The target is the KilA-N DNA-binding domain-containing protein from Spiribacter.

Target sequence: MNPPGTALYRHRGVDVATLRQLDQWAAAPKGTAFRAFKRCQAGLVEERDFFVEPIDAPSDAAAAALIERLRADGRLYPSSHVAILLSRAACSRLQVMPGSDGR

Starting nanobody, numbered sequentially along the chain: DVQLVESGGGLVQPGGSLRLSCAASESIVRYNQLAWYRQGPGEQRELVAVILLFDDTEYADSVKGRFTISRDNAKNMVYLLMSNLRPEDTAVYYCNRYLRGPWGQGTQVTVSS

Predicted structure:
Amino acid sequence: MNPPGTALYRHRGVDVATLRQLDQWAAAPKGTAFRAFKRCQAGLVEERDFFVEPIDAPSDAAAAALIERLRADGRLYPSSHVAILLSRAACSRLQVMPGSDGR
Amino acid sequence: DVQLVESGGGLVQPGGSLRLSCAASESIVRYNQLAWYRQGPGEQRELVAVILLFDDTEYADSVKGRFTISRDNAKNMVYLLMSNLRPEDTAVYYCNRYLRGPWGQGTQVTVSS
Repeated sequence: MNPPGTALYRHRGVDVATLRQLDQWAAAPKGTAFRAFKRCQAGLVEERDFFVEPIDAPSDAAAAALIERLRADGRLYPSSHVAILLSRAACSRLQVMPGSDGR
Repeated sequence: DVQLVESGGGLVQPGGSLRLSCAASESIVRYNQLAWYRQGPGEQRELVAVILLFDDTEYADSVKGRFTISRDNAKNMVYLLMSNLRPEDTAVYYCNRYLRGPWGQGTQVTVSS
């Protein structure tokens, strides 16, 4: 299994991953990383620890290209309205572990 | 950078209510973390209330149940509705993106009997 660093995307000079990637890495059900994000978000700072890009109205051309790549690579759930893009450090803080047994 | 301008402060009696407003110089739709802070005389600035992604909110214990933070994206406004005001709520109130500077002038709230 590839380490997270080799599967990360680049956004605004930061290596990022999506919530779906975290669920996949943890072998966890859809929504596991999202609930962890909601639990942790008061400790996360937008544009430092994570970014939000509306999927239908990306902030610029680079964001739009990233969204298209994420979609093509299967990194976004079809039901998503926003792409939440987490830095490497934010991914670690969410503690979405392999095998959703709480590890 | 978005410029945020606070207003709506004033003198109010204990038990009174006041609504603070924060006007943004540009659309705030893309900013998912917005907050109110306050600084009393001789004190450090403290977080009062924050809106987080998906409109989740958190409040300082000292204001919980009395203050309500909200946003109106169409008007580019953030609000703080303050009820049952107490003398210890006396402070300059600031609006900003969560855990971000620089700070504006703020708006003075004075609760005095």

Nothing here was measured in a laboratory: both the structures and the effects on binding were computed.

The first mutant had glutamate in place of the nanobody's Arg30, a CDR1 residue that only grazed the target's Glu46. Computed binding stayed about the same, and the mutation was not kept. The glutamate was just as peripheral, which probably explained why reversing the charge mattered so little.

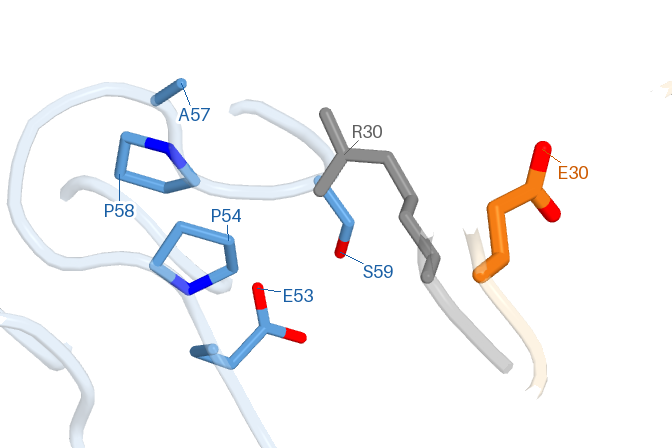
Glutamate in place of Arg30 near the target's Ala57, Pro58 and Ser59, with the old side chain gray, the new one orange and target residues blue. In every panel, a dashed line is a polar contact in that particular model; the text follows the consensus of the predictions, so the two can differ.

Methionine was then tried in place of Gln33 in CDR1. The glutamine hydrogen-bonded to the target's backbone at Gln41, Leu44 and Glu46 and lay against Glu46 and Phe50. This mutant was predicted to bind far more weakly and could not be placed reliably on the target. Methionine has similar reach but no side-chain hydrogen-bond donor, so it probably left that backbone unsatisfied.

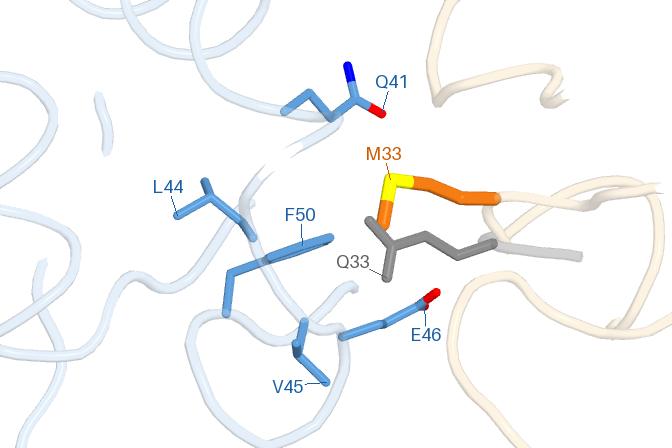
Methionine in place of Gln33, with the target's Gln41, Leu44, Glu46 and Phe50.

In CDR2, arginine went in place of Phe54, whose ring rested on the target's Phe34, Val82 and Ile84. Computed binding fell sharply, and no convincing complex emerged. A charged group was presumably a poor partner for this hydrophobic patch.

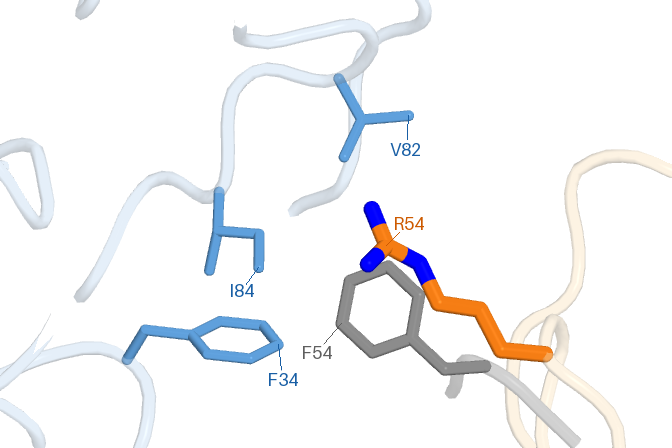
Arginine in place of Phe54, overlaid on the earlier pose beside the target's Phe34, Val82 and Ile84.

Another mutant had serine in place of Arg97, a CDR3 residue that formed salt bridges with the target's Glu46 and Glu47. The mutation was expected to hurt badly, and it left the binding mode uncertain. Short and neutral, serine seemed unable to replace either the reach or the charge of arginine.

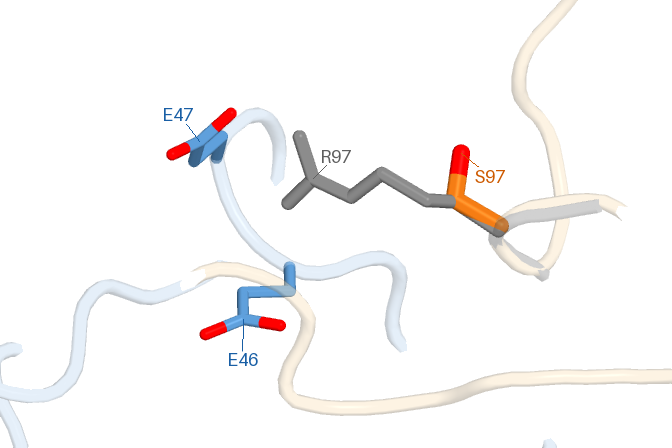
Serine in place of Arg97, overlaid on the earlier pose beside the target's Glu46 and Glu47.

Back in CDR1, isoleucine was put in place of Tyr31, which made only glancing contact with the target's Glu46. This mutant was predicted to bind more tightly and became the best design so far. The isoleucine hardly reached Glu46 either, although the nanobody's Gln33 now leaned on the target's Val45. Direct contacts explained little, and the branched side chain may have acted by settling the loop.

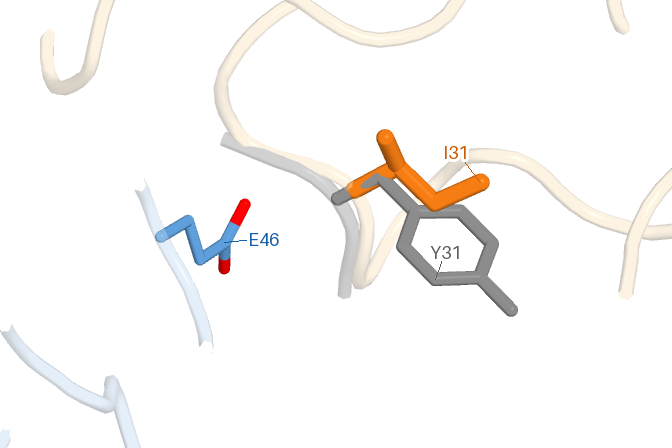
Isoleucine in place of Tyr31, near the target's Glu46.

With Ile31 carried forward, histidine was tried in place of Arg97, still the partner of the target's Glu46 and Glu47. Computed binding dropped steeply, with no dependable placement of the nanobody. Histidine is shorter than arginine and mostly uncharged at neutral pH, so this result, like the serine one, suggested that the acidic pair favored a long, positive side chain.

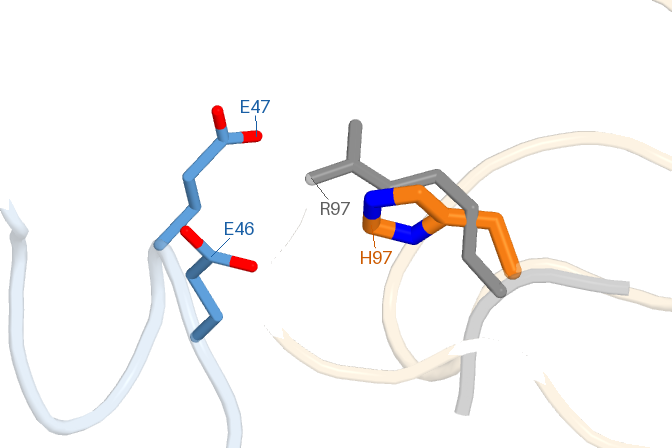
Histidine in place of Arg97, overlaid on the earlier pose beside the target's Glu46 and Glu47.

The next mutant combined glutamate in place of Asn32 in CDR1 with tyrosine in place of Leu52 in CDR2. Asn32 hydrogen-bonded to the target's Glu46 through both side chain and backbone and also touched Val52, while Leu52 sat against the target's Gln41 and Ala42. Together the mutations were expected to hurt severely, and the complex was poorly defined. The glutamate may have repelled Glu46, or the tyrosine may have crowded the target's helix, but their effects could not be separated.

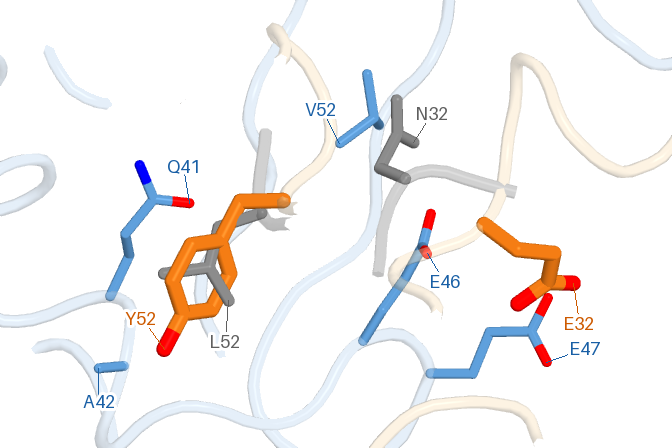
Glutamate in place of Asn32 and tyrosine in place of Leu52, overlaid on the earlier pose with the target's Gln41, Ala42, Glu46 and Val52.

Phenylalanine in place of Asn32 changed that same partner of the target's Glu46 and Val52 on its own. The mutant was predicted to bind more weakly. The ring lay against both residues and the backbone hydrogen bond survived, but the side-chain bond to Glu46 was gone. Nonpolar contact apparently did not make up for it.

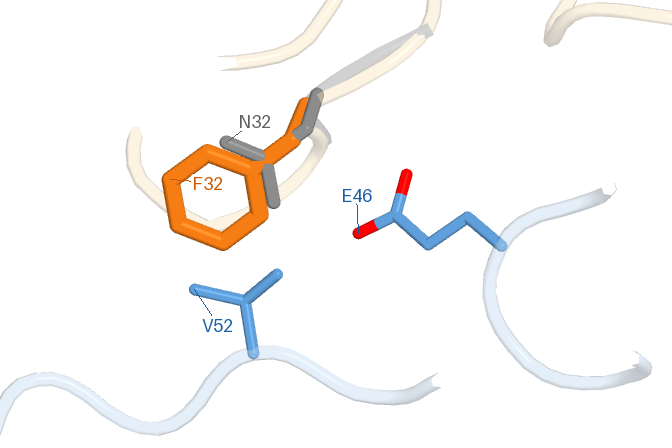
Phenylalanine in place of Asn32, with the target's Glu46 and Val52.

Tryptophan was then put in place of Phe54, which in the best design so far touched the target's Phe34, Lys38, Val82 and Ile84. Computed binding hardly moved, and phenylalanine stayed. The larger ring kept Phe34 and Lys38 and reached Phe37, but gave up Val82 and Ile84. The nanobody's Leu53 exchanged the target's Ile84 for Phe50, and its Gln33 left Val45. Gains and losses seemed to cancel.

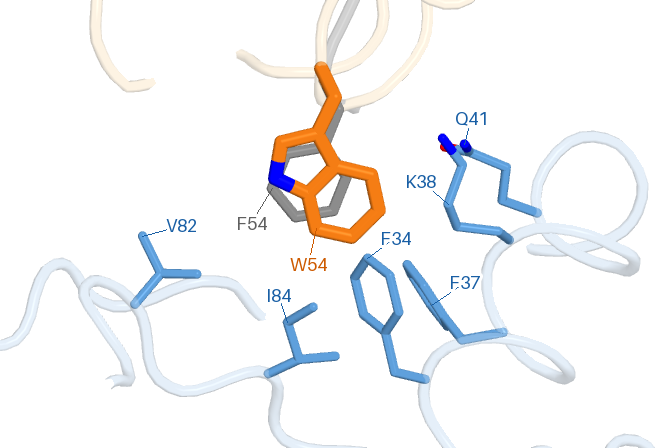
Tryptophan in place of Phe54, among the target's Phe34, Phe37, Lys38, Val82 and Ile84.

Returning to CDR1, the next mutant carried glutamate in place of Ile31, which only brushed the target's Glu46. It was predicted to bind much more weakly, and no trustworthy complex was found. So slight a contact did not explain the loss. An acid here may have repelled Glu46 or disturbed a loop that accommodated the more hydrophobic tyrosine and isoleucine.

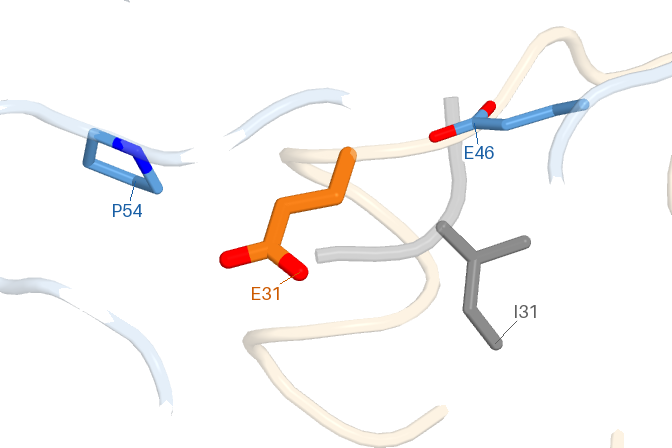
Glutamate in place of Ile31, near the target's Glu46 and Pro54.

Two CDR2 mutations came together, leucine in place of Phe54 and glutamine in place of Asp56. Phe54 covered the hydrophobic patch around the target's Phe34, while Asp56 formed a salt bridge with its Lys38 and a hydrogen bond with its Gln41. Computed binding went up, making this the best design so far. Leu54 touched only Phe34, and Gln56 kept the bond to Gln41 while lying along Lys38 without a salt bridge. The nanobody's Gln33 also lost touch with the target's Val45. The contacts offered no clear reason for the gain, and this mutant alone could not assign it to either mutation.

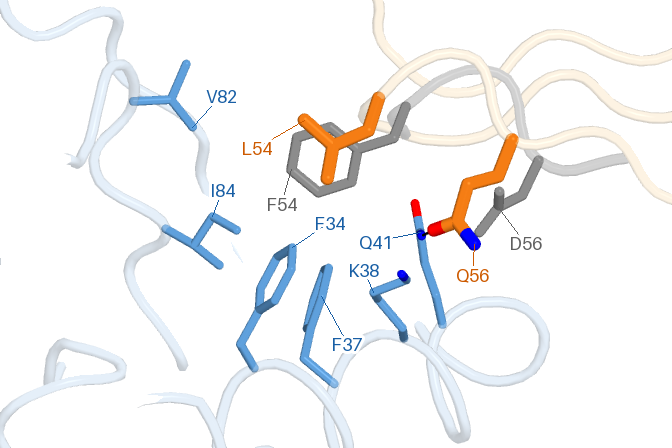
Leucine in place of Phe54 and glutamine in place of Asp56, with the target's Phe34, Lys38, Gln41, Val82 and Ile84.

On that background, isoleucine went in place of Leu53, which nestled against the target's Phe37, Val52 and Ile84 and made a backbone hydrogen bond to Gln41. The mutation was expected to hurt. All those contacts persisted, and the neighboring Leu54 even reached the target's Phe37, so the cause was not evident. Branching closer to the backbone may have made for a less comfortable fit.

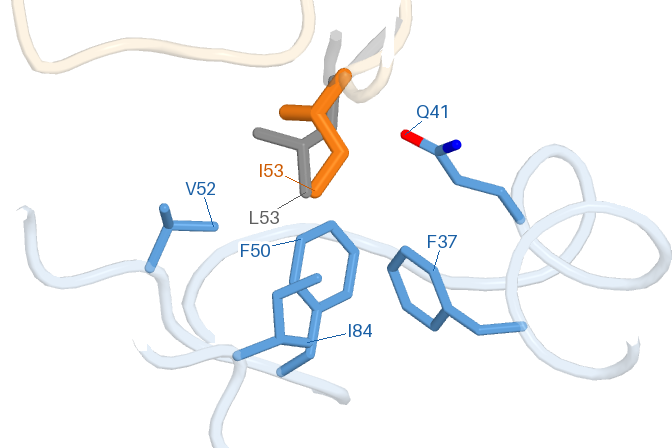
Isoleucine in place of Leu53, with the target's Phe37, Gln41, Val52 and Ile84.

In CDR3, leucine was tried in place of Tyr98, which rested on the target's Ala42 and hydrogen-bonded to its backbone. Computed binding went down a long way, and the nanobody had no well-defined position. Leucine lacks both the hydroxyl and the flat ring, and either loss could have been responsible.

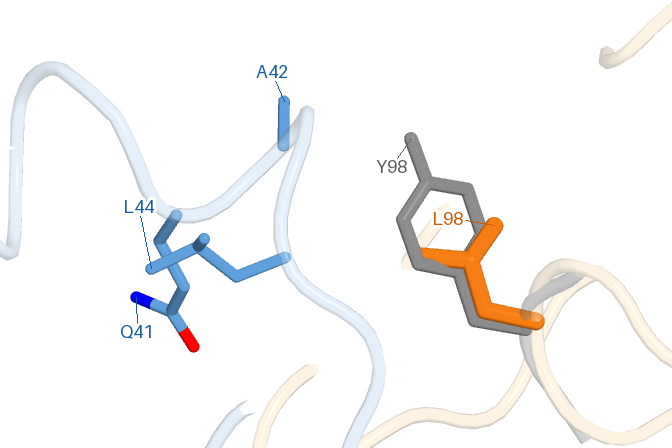
Leucine in place of Tyr98, overlaid on the earlier pose beside the target's Gln41, Ala42 and Leu44.

Phenylalanine was next put in place of Leu54, whose only partner was the target's Phe34. Predicted to bind more tightly, this mutant became the best design so far. The ring spread across the target's Phe34, Phe37, Lys38, Val82 and Ile84, probably filling the patch better than leucine had. The design now differed from the earlier Ile31 mutant only by Gln56, which therefore appeared to account for the double mutant's gain.

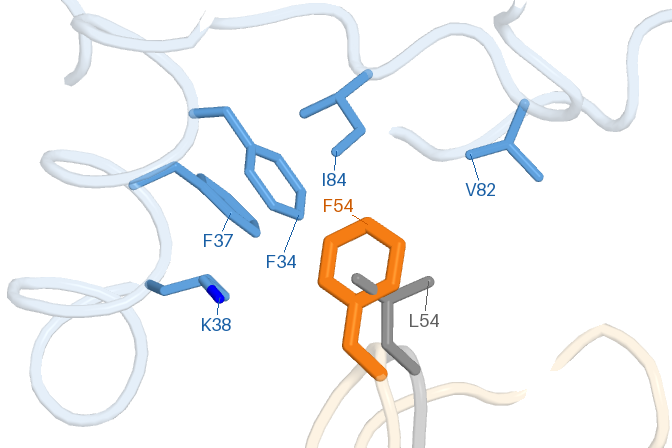
Phenylalanine in place of Leu54, among the target's Phe34, Phe37, Lys38, Val82 and Ile84.

Further along CDR2, arginine went in place of Glu58, which scarcely touched the target's Ala42. The mutation was expected to make little difference and was not retained. The arginine merely skimmed the target's Lys38, Arg39 and Ala42, while the nanobody's Leu53 slipped off Ile84. This position was probably too far out on the rim for its charge to count.

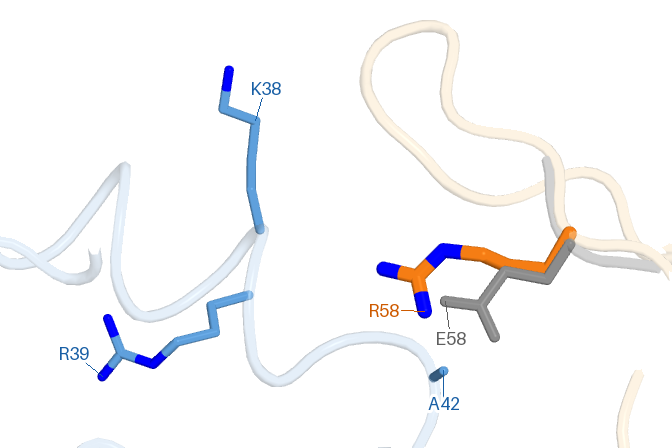
Arginine in place of Glu58, near the target's Lys38, Arg39 and Ala42.

Arginine was also tried in place of Gln33, which by then hydrogen-bonded to the target's backbone at Leu44 and Glu46 and lay against Glu46 and Phe50. Computed binding rose, and the mutation was kept. Arg33 bonded to the backbone at Gln41 and Leu44, stayed on Phe50 and added a salt bridge to Glu46. Nearby, the nanobody's Leu53 traded the target's Ile84 for Phe50, its Asn32 lost the backbone bond to Glu46, and its Arg30 left Ser59. Unlike methionine, arginine could still donate hydrogen bonds, and its charge probably outweighed those losses.

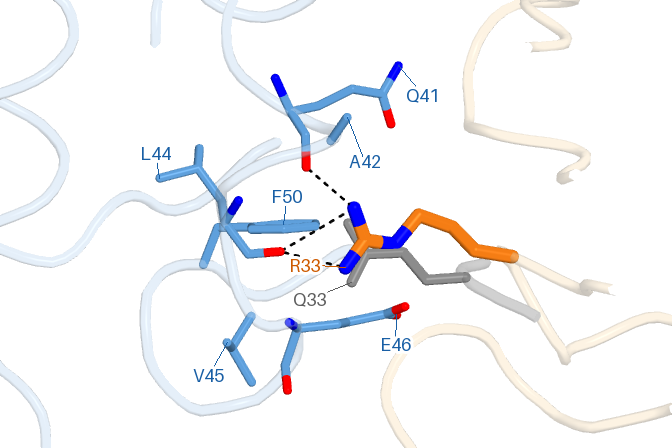
Arginine in place of Gln33, with the target's Gln41, Leu44, Glu46 and Phe50.

That mutant was the best overall. With isoleucine in place of Tyr31, arginine in place of Gln33 and glutamine in place of Asp56, it was predicted to bind far more tightly than the starting nanobody, in a confidently modelled complex.

Final sequence: DVQLVESGGGLVQPGGSLRLSCAASESIVRINRLAWYRQGPGEQRELVAVILLFDQTEYADSVKGRFTISRDNAKNMVYLLMSNLRPEDTAVYYCNRYLRGPWGQGTQVTVSS

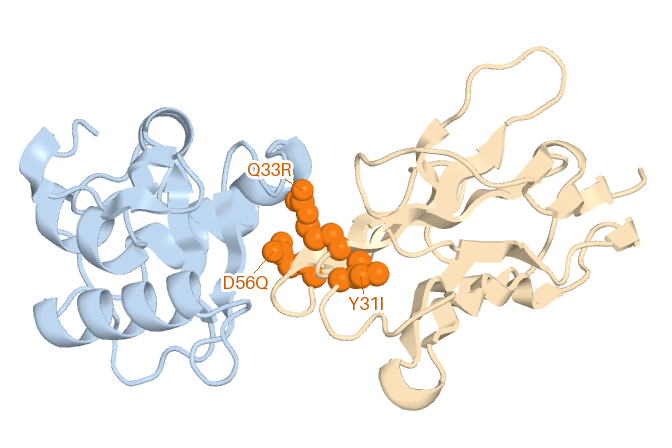
The whole final complex, with the target pale blue, the nanobody pale orange and the side chains that differ from the start as orange spheres.

Around the target's Glu46 and Glu47, the predictions favored positive charge and hydrogen-bond donors. The nanobody's Arg33 paired with Glu46 while satisfying the nearby backbone, its Asn32 hydrogen-bonded to Glu46, and its Arg100, never varied, paired with Glu47. Arg97 was also favored over serine or histidine, although its salt bridges were absent from the final model.

On the target's hydrophobic face, formed by Phe34, Phe37, Phe50, Val52, Val82 and Ile84, they favored leucine at nanobody position 53 and an aromatic ring at 54. Along the helix bearing the target's Lys38, Gln41 and Ala42, they favored Gln56 and Tyr98, each combining close packing with a hydrogen bond to the backbone. Isoleucine was preferred at nanobody position 31 despite little direct contact, whereas positions 30 and 58 tolerated charge reversal.

The changes to avoid in the nanobody, by these predictions, were nonpolar replacements at 32, 33 or 98, an acid at 31, arginine at 54, loss of the arginine at 97, and even the small step from leucine to isoleucine at 53.